# Substitutions in a nanobody against a DUF4148 protein

The target is a DUF4148 domain-containing protein from Burkholderiales, possibly just one domain of it. Its site is a helical surface that mixes charged and polar side chains with small hydrophobic patches.

Target sequence: MGVGVAHAQGVATPGVDQRQINQERRIEQGVASGQLTPREAARMQRQQNRVAAAEADAKADGRVTATERARLHAMQDRNSRRIHRQKHDRQRVR

Starting nanobody: QVQLVESGGGLAQAGGSLRLSCAASGRTSLIVTMAWFRQPPGKEREFVAAGDWNDGKTYYADSVKGRFTISRDNAKNTVYLQMNSLKPEDTAVYYCAARHLRPNTRPEVYRYWGQGTQVTVSS

Structure prediction before any mutation:
Amino acid sequence: MGVGVAHAQGVATPGVDQRQINQERRIEQGVASGQLTPREAARMQRQQNRVAAAEADAKADGRVTATERARLHAMQDRNSRRIHRQKHDRQRVR
Amino acid sequence: QVQLVESGGGLAQAGGSLRLSCAASGRTSLIVTMAWFRQPPGKEREFVAAGDWNDGKTYYADSVKGRFTISRDNAKNTVYLQMNSLKPEDTAVYYCAARHLRPNTRPEVYRYWGQGTQVTVSS
Repeated sequence: MGVGVAHAQGVATPGVDQRQINQERRIEQGVASGQLTPREAARMQRQQNRVAAAEADAKADGRVTATERARLHAMQDRNSRRIHRQKHDRQRVR
Repeated sequence: QVQLVESGGGLAQAGGSLRLSCAASGRTSLIVTMAWFRQPPGKEREFVAAGDWNDGKTYYADSVKGRFTISRDNAKNTVYLQMNSLKPEDTAVYYCAARHLRPNTRPEVYRYWGQGTQVTVSS
């Protein structure tokens, strides 16, 4: 019997992967609803691509440490806040 | 508020050809990507081909590259999938999909979907 579960947990980042899908959907919905312009959406897609690149770099040596997982989630947290802010900037009252 | 309607599915012999159409209606002006996915019997939906309307580039799954061609008619908001050299493994329900962002192979990130059209390829 292989140790596929250990390999999947040692290299896999399923939480990061699901958050990438979720944030793509949030950007998509923002364009559909008019909350985001195409230019704003393109900027947010570039930020999403930076997380994907950092994920690939973290996986390149065959394992992802707890510190690397936390850093990826922190990047996603910042991106999530930017998506939220951009979708609601025109509705804010100062 | 985009509707997609596929047509052109049916029965074909191995080695034959079919042409699928996907007509888009509604608020189509912000659509960037139109794509084809397929769901073979008993399998998950998989990427087939996509076109990016901003830069005109097309993308294909390895399994169909060289045999299938995606194209569009902007005057009619219609995308086509020309399927040549059909194989029994191409048998599937074919779906048209669209989104406001650049092409992606994950079905979960597409916002608009057609109802699907059956393609059956016999040996």

All structures and binding outcomes here come from computation, not experiment. Numbering runs sequentially along each chain, without an antibody scheme.

The nanobody initially engages the site through its CDR3 loop, which holds every substituted position unless otherwise noted. Each variant is compared with the parent sequence, meaning the best design up to that point.

## R99N

Is this binder improved by R99N? It appears not; predicted binding worsens sharply. Binder R99 forms salt bridges with target E24 and E28, whereas the asparagine variant has no reliable placement. A short, neutral amide probably cannot replace a long cation beside two carboxylates.

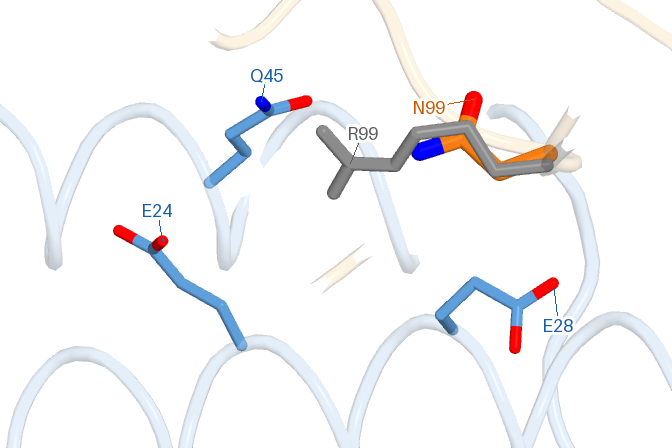
R99N near target E24, E28 and Q45, with the old side chain gray, the new one orange and target residues blue. The close-ups each come from a single predicted structure, whose polar contacts are dashed; the text counts only contacts that most of the models share.

## E108Y

Should I prioritize E108Y when choosing which binders to make? No; predicted binding falls steeply. Binder E108 makes a backbone hydrogen bond to target R25, and with tyrosine the pose becomes uncertain. A backbone bond need not depend on the side chain, so the contacts leave this loss unexplained.

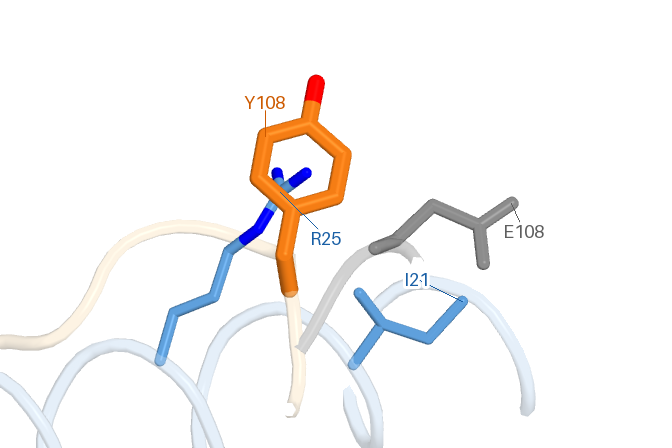
E108Y laid onto the parent's pose, near target I21 and R25.

## V109P

Will the target be bound less tightly after V109P? Yes, much less tightly, by prediction. Binder V109 rests against target I21 and E24, but the proline variant cannot be positioned with confidence. Proline restricts the backbone and removes its amide hydrogen, which may distort this part of the loop.

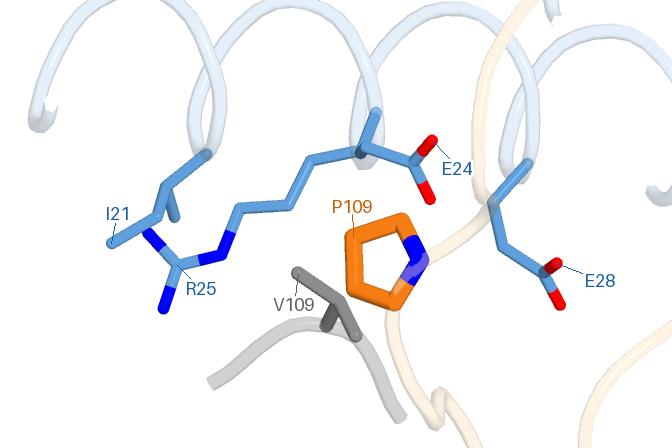
V109P laid onto the parent's pose, near target I21, E24, R25 and E28.

## H100F/R111D

Good or bad for binding: H100F/R111D? Very bad, in the model. Binder H100 makes a backbone hydrogen bond to target E28 and lies against E28, V31 and A32, while binder R111 leans on E28 and A32. No dependable complex emerges for the variant. Aspartate could repel target E28, but either substitution may be responsible.

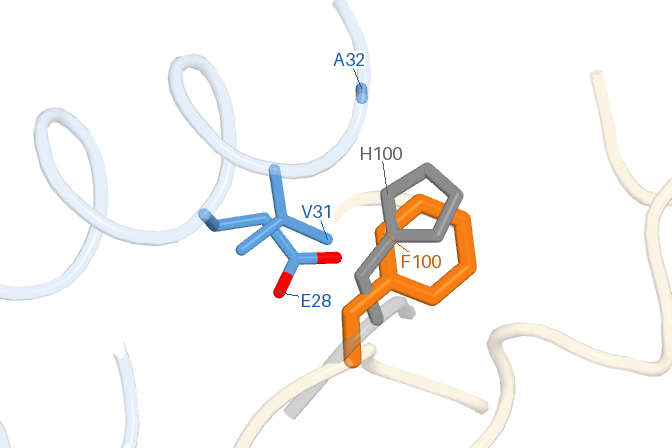
H100F, one of the two substitutions, near target E28, V31 and A32.

## E108Y/Y112W

Does the E108Y/Y112W variant retain less affinity than the parent sequence? Yes, it is predicted to retain less. In the parent, binder E108 bonds to target R25 and binder Y112 only grazes target E28 and A32. The drop is milder than with E108Y alone, but both poses are uncertain, so this is weak evidence that tryptophan helps.

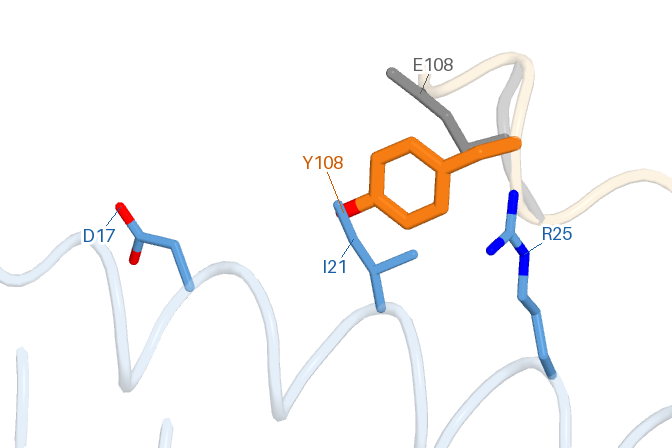
E108Y from this pair, laid onto the parent's pose near target D17, I21 and R25.

## R99H

Assess whether the R99H variant is likely to gain or lose affinity. It is predicted to lose a great deal. Arginine's salt bridges to target E24 and E28 give way to an unresolved binding mode. Histidine is shorter and mostly uncharged at neutral pH, so it probably shares asparagine's shortcomings.

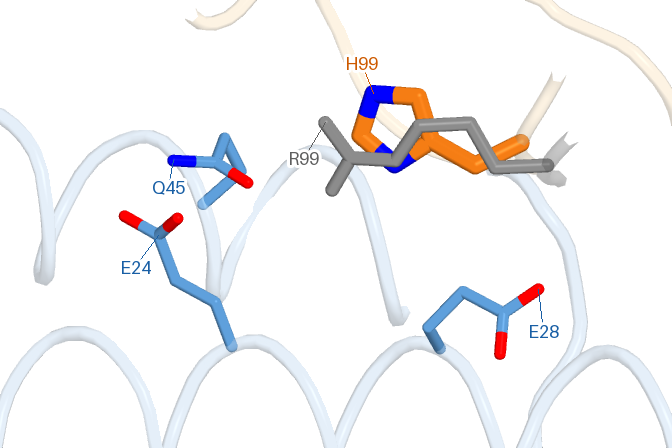
R99H near target E24, E28 and Q45.

## R99K

Is this binder improved by R99K? It appears so; predicted binding rises. Lysine keeps both salt bridges and also settles against target E28. Binder L101 gains contact with target E24 and A41, and binder N104 gains a hydrogen bond to E24, although binder R111 leaves E28.

Unlike asparagine and histidine, lysine preserves a long-reaching positive charge, and its slimmer tip may let neighbors fit better. R99K enters the parent sequence.

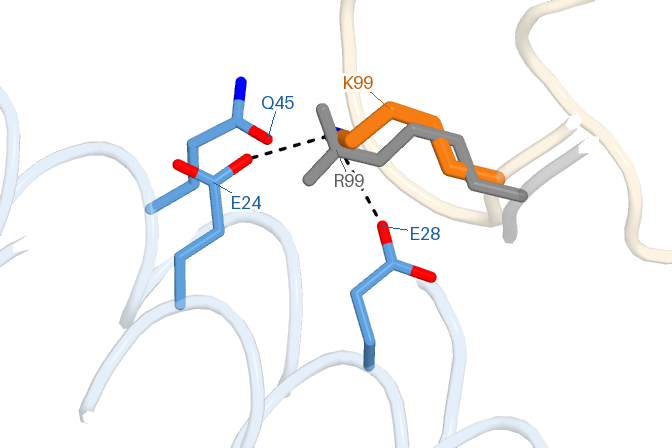
R99K near target E24, E28 and Q45.

## Y112W

Should I prioritize Y112W for synthesis? No; computed binding falls heavily. Binder Y112 now just brushes target A32, yet tryptophan leaves the whole pose in doubt. So marginal a contact does not explain the result, though the larger ring might disturb the loop's base.

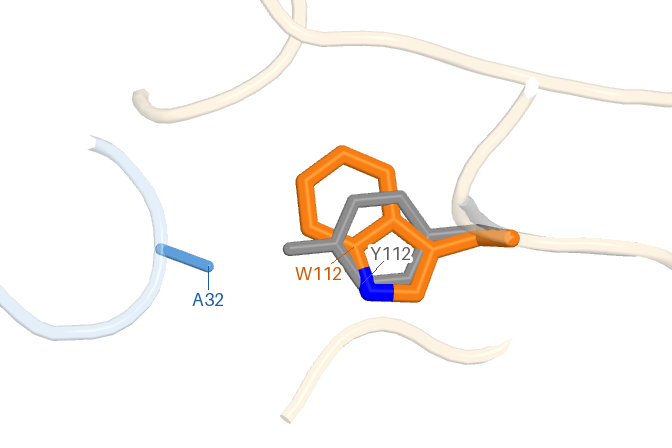
Y112W laid onto the parent's pose, near target A32.

## R102E

Will the target be bound less tightly after R102E? No, it is predicted to be bound more tightly. Binder R102 lies against target Q45 and makes a backbone hydrogen bond to it. Glutamate stays against Q45 but bonds to target N49 instead, plausibly because a carboxylate is a good acceptor for an amide.

The gain comes despite binder K99 losing its salt bridge to target E24 and binder L101 losing contact with that residue. R102E joins R99K in the parent sequence.

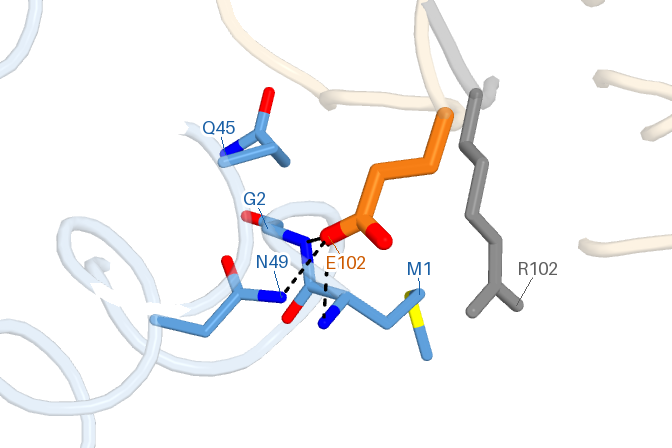
R102E with target M1, G2, Q45 and N49.

## L101W/V109W

Good or bad for binding: L101W/V109W? Predicted to be very bad. Binder L101 nestles among target I27, E28, A41 and Q45, with a backbone hydrogen bond to E28, and binder V109 covers target I21 and E24. The variant finds no convincing placement. Two large rings may overcrowd these surfaces, though neither is tested alone.

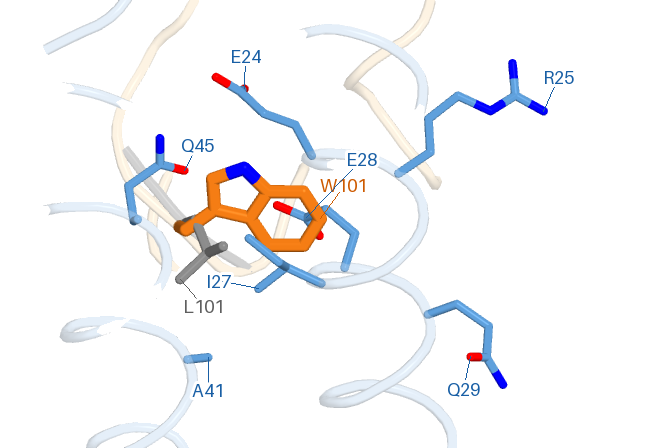
L101W from this pair, laid onto the parent's pose near target E24, R25, I27, E28, Q29, A41 and Q45.

## K99H

Does the K99H variant retain less affinity than the parent sequence? Yes, far less in the prediction. Histidine still touches target E28 but gives up lysine's salt bridge. Binder L101 loses its backbone bond to target E28 and its contact with A41, and binder V109 separates from target E24.

Binder R111 picks up a salt bridge to target E28 without rescuing the variant, which suggests that the charge is needed at position 99 specifically.

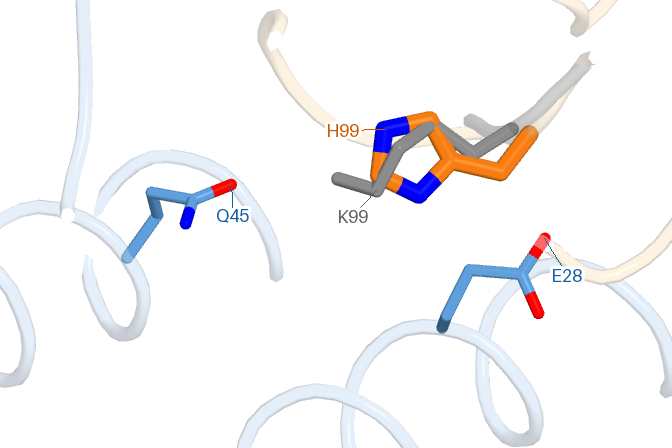
K99H near target E28 and Q45.

## L101V/N104K

Assess whether the L101V/N104K variant is likely to gain or lose affinity. It is predicted to gain. Valine keeps the backbone bond to target E28 and the contact with Q45, but no longer nestles against I27, E28 or A41. Binder position 104 switches its hydrogen bond from target E24 to N49, and binder H100 loses its packing against target E28.

Lysine's reach may suit N49, but neither substitution can be credited separately. Both are carried into the parent sequence.

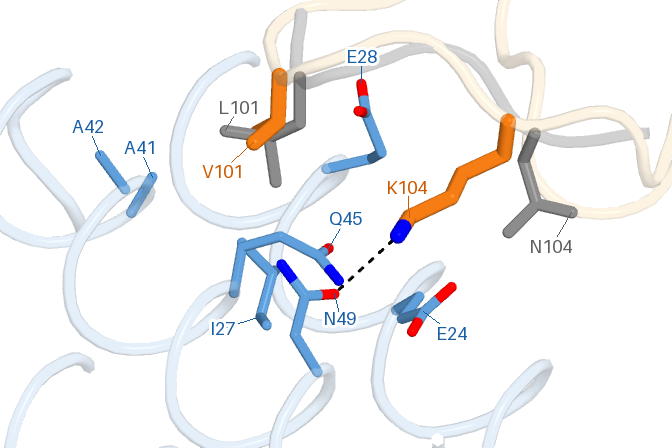
L101V/N104K near target E24, I27, E28, A41, A42, Q45 and N49.

## H100Y/E108W

Is this binder improved by H100Y/E108W? It appears not; modelled binding is much worse. In the parent, binder H100 bonds to target E28 and covers V31 and A32, while binder E108 bonds to target R25 and touches I21. The variant's orientation is unclear. Extra aromatic bulk at either position could be the cause.

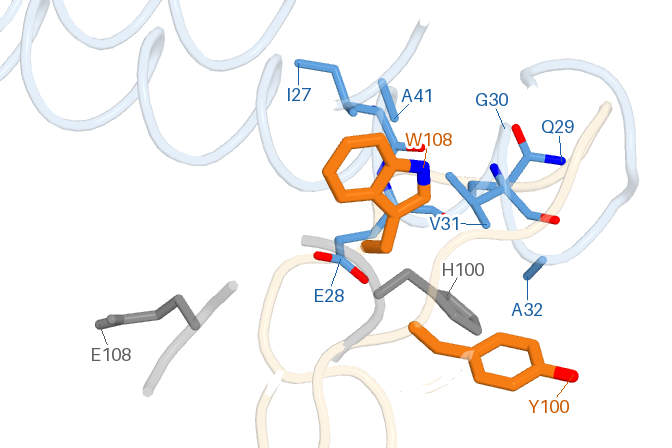
H100Y/E108W laid onto the parent's pose, with target I27, E28, Q29, G30, V31, A32 and A41.

## L30I/R111K

Should I prioritize L30I/R111K? No; expected binding drops markedly. Binder L30, in CDR1, sits against target V31, which isoleucine only skims. Lysine at 111 keeps arginine's contact with target A32 but loses Q29.

Binder R27 gains a hydrogen bond to the backbone of target A32, and binder H100 regains packing against target E28, without offsetting the loss. Either conservative substitution may loosen this edge of the interface.

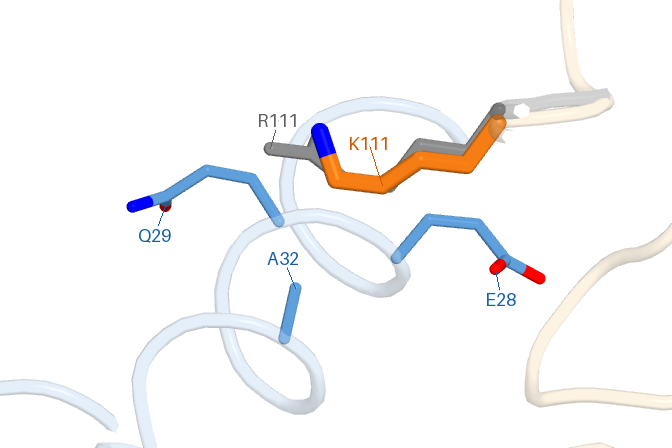
R111K, one of the two substitutions, near target E28, Q29 and A32.

## E102L

Will the target be bound less tightly after E102L? Yes, far less tightly according to the model. Leucine preserves the contact with target Q45 but cannot make glutamate's hydrogen bond to N49. Arginine, glutamate and leucine all touch Q45, so the bond to N49 is probably what sets glutamate apart.

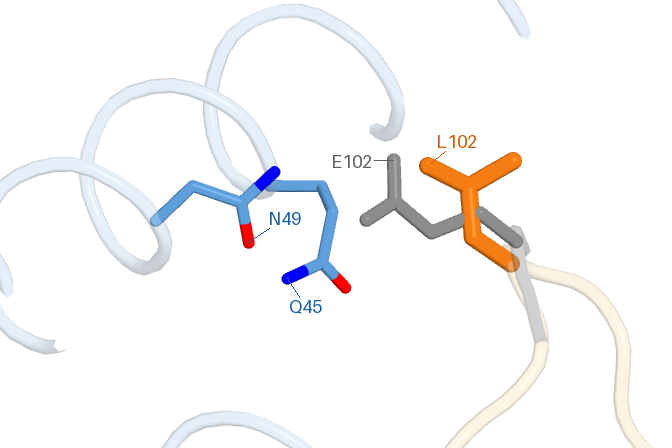
E102L near target Q45 and N49.

## K104S/R111K

Good or bad for binding: K104S/R111K? Decidedly bad, as computed. Binder K104 bonds to target N49, whereas the short serine makes no lasting contact. Lysine at 111 again keeps target A32 and loses Q29. Binder R106 also loses a salt bridge to target D17, although binder H100 and V101 gain packing against target E28 and A41, respectively.

Both variants containing R111K fare poorly, which casts suspicion on it without isolating its effect.

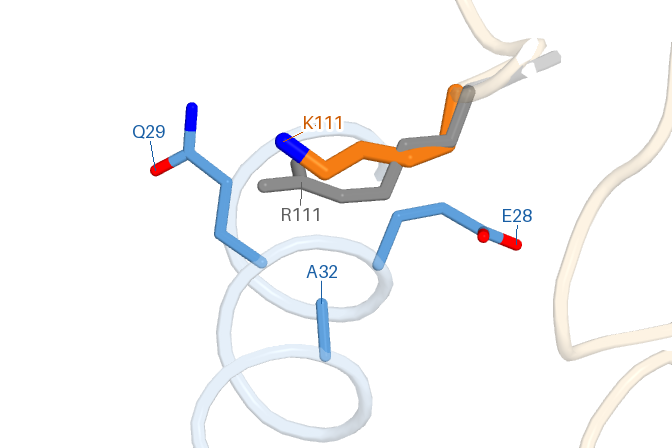
R111K, here paired with K104S, near target E28, Q29 and A32.

## R106G/Y112S

Does the R106G/Y112S variant retain less affinity than the parent sequence? Yes, it is expected to retain much less. Binder R106 pairs with target D17 and lies along I21, while binder Y112 scarcely reaches target A32. The variant yields no trustworthy pose. Glycine removes a charge and adds flexibility, but losing the tyrosine ring may matter too.

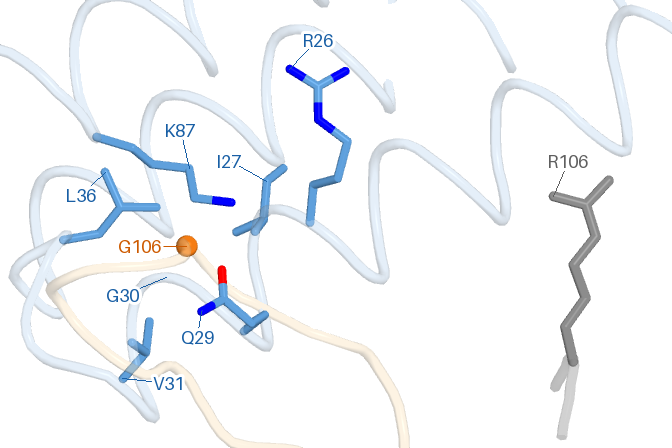
R106G from this pair, laid onto the parent's pose, with target R26, I27, Q29, G30, V31, L36 and K87.

## E108Y

Assess whether E108Y is likely to gain or lose affinity on the current parent sequence. A large loss is predicted. Binder E108 now touches target I21 as well as making its backbone bond to R25, and tyrosine again leaves the placement uncertain. Glutamate's charge may complement R25, or the ring may not fit; the contacts do not settle which.

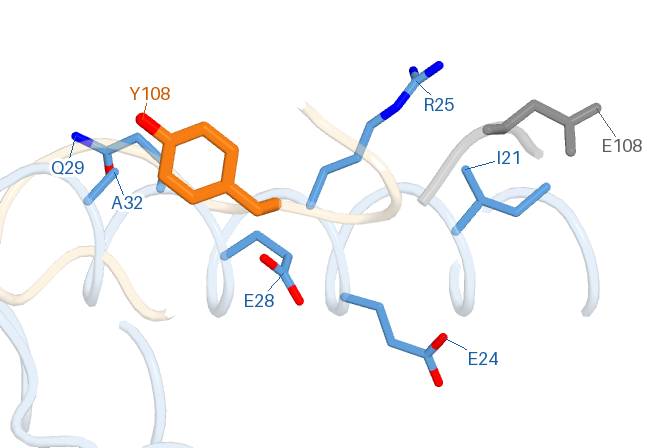
E108Y laid onto the parent's pose, near target I21, E24, R25, E28, Q29 and A32.

## The resulting design

The best design overall is R99K/L101V/R102E/N104K. It is predicted to bind far better than the starting nanobody, and its interface is modelled with confidence.

Final nanobody: QVQLVESGGGLAQAGGSLRLSCAASGRTSLIVTMAWFRQPPGKEREFVAAGDWNDGKTYYADSVKGRFTISRDNAKNTVYLQMNSLKPEDTAVYYCAAKHVEPKTRPEVYRYWGQGTQVTVSS

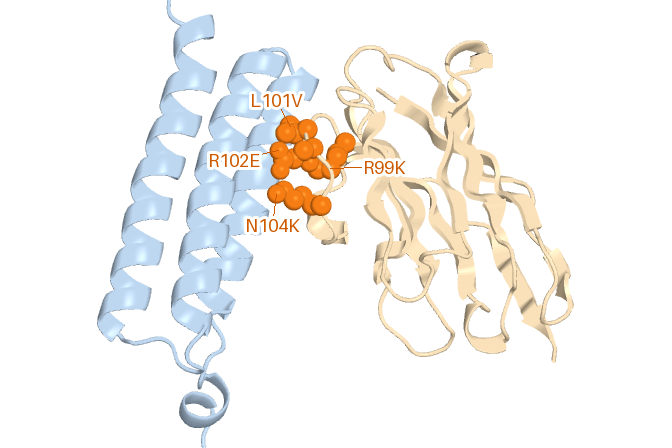
The whole final complex, with the target pale blue, the binder pale orange and the substituted side chains as orange spheres.

## What this target wants from a binder

The predictions favor a long cation at binder position 99 facing target E28, with lysine ahead of arginine. Beside it, binder H100 and V101 make backbone hydrogen bonds to E28 and cover target V31, A32 and Q45. Toward target N49, the predictions favor polar side chains that can reach it: glutamate at 102 and lysine at 104, the latter supported only together with V101.

They also favor keeping binder R106 against target D17, binder E108 and V109 around target I21, and binder L30 and R111 against the stretch from target Q29 to A32. Evidence for L30, H100, R106 and R111 comes only from paired substitutions.

The predictions disfavor asparagine or histidine at 99, leucine at 102, tyrosine at 108, proline at 109 and tryptophan at 112. Every variant that introduces a larger aromatic ring into CDR3 fares worse, so well-placed charges and hydrogen bonds look more promising here than added bulk.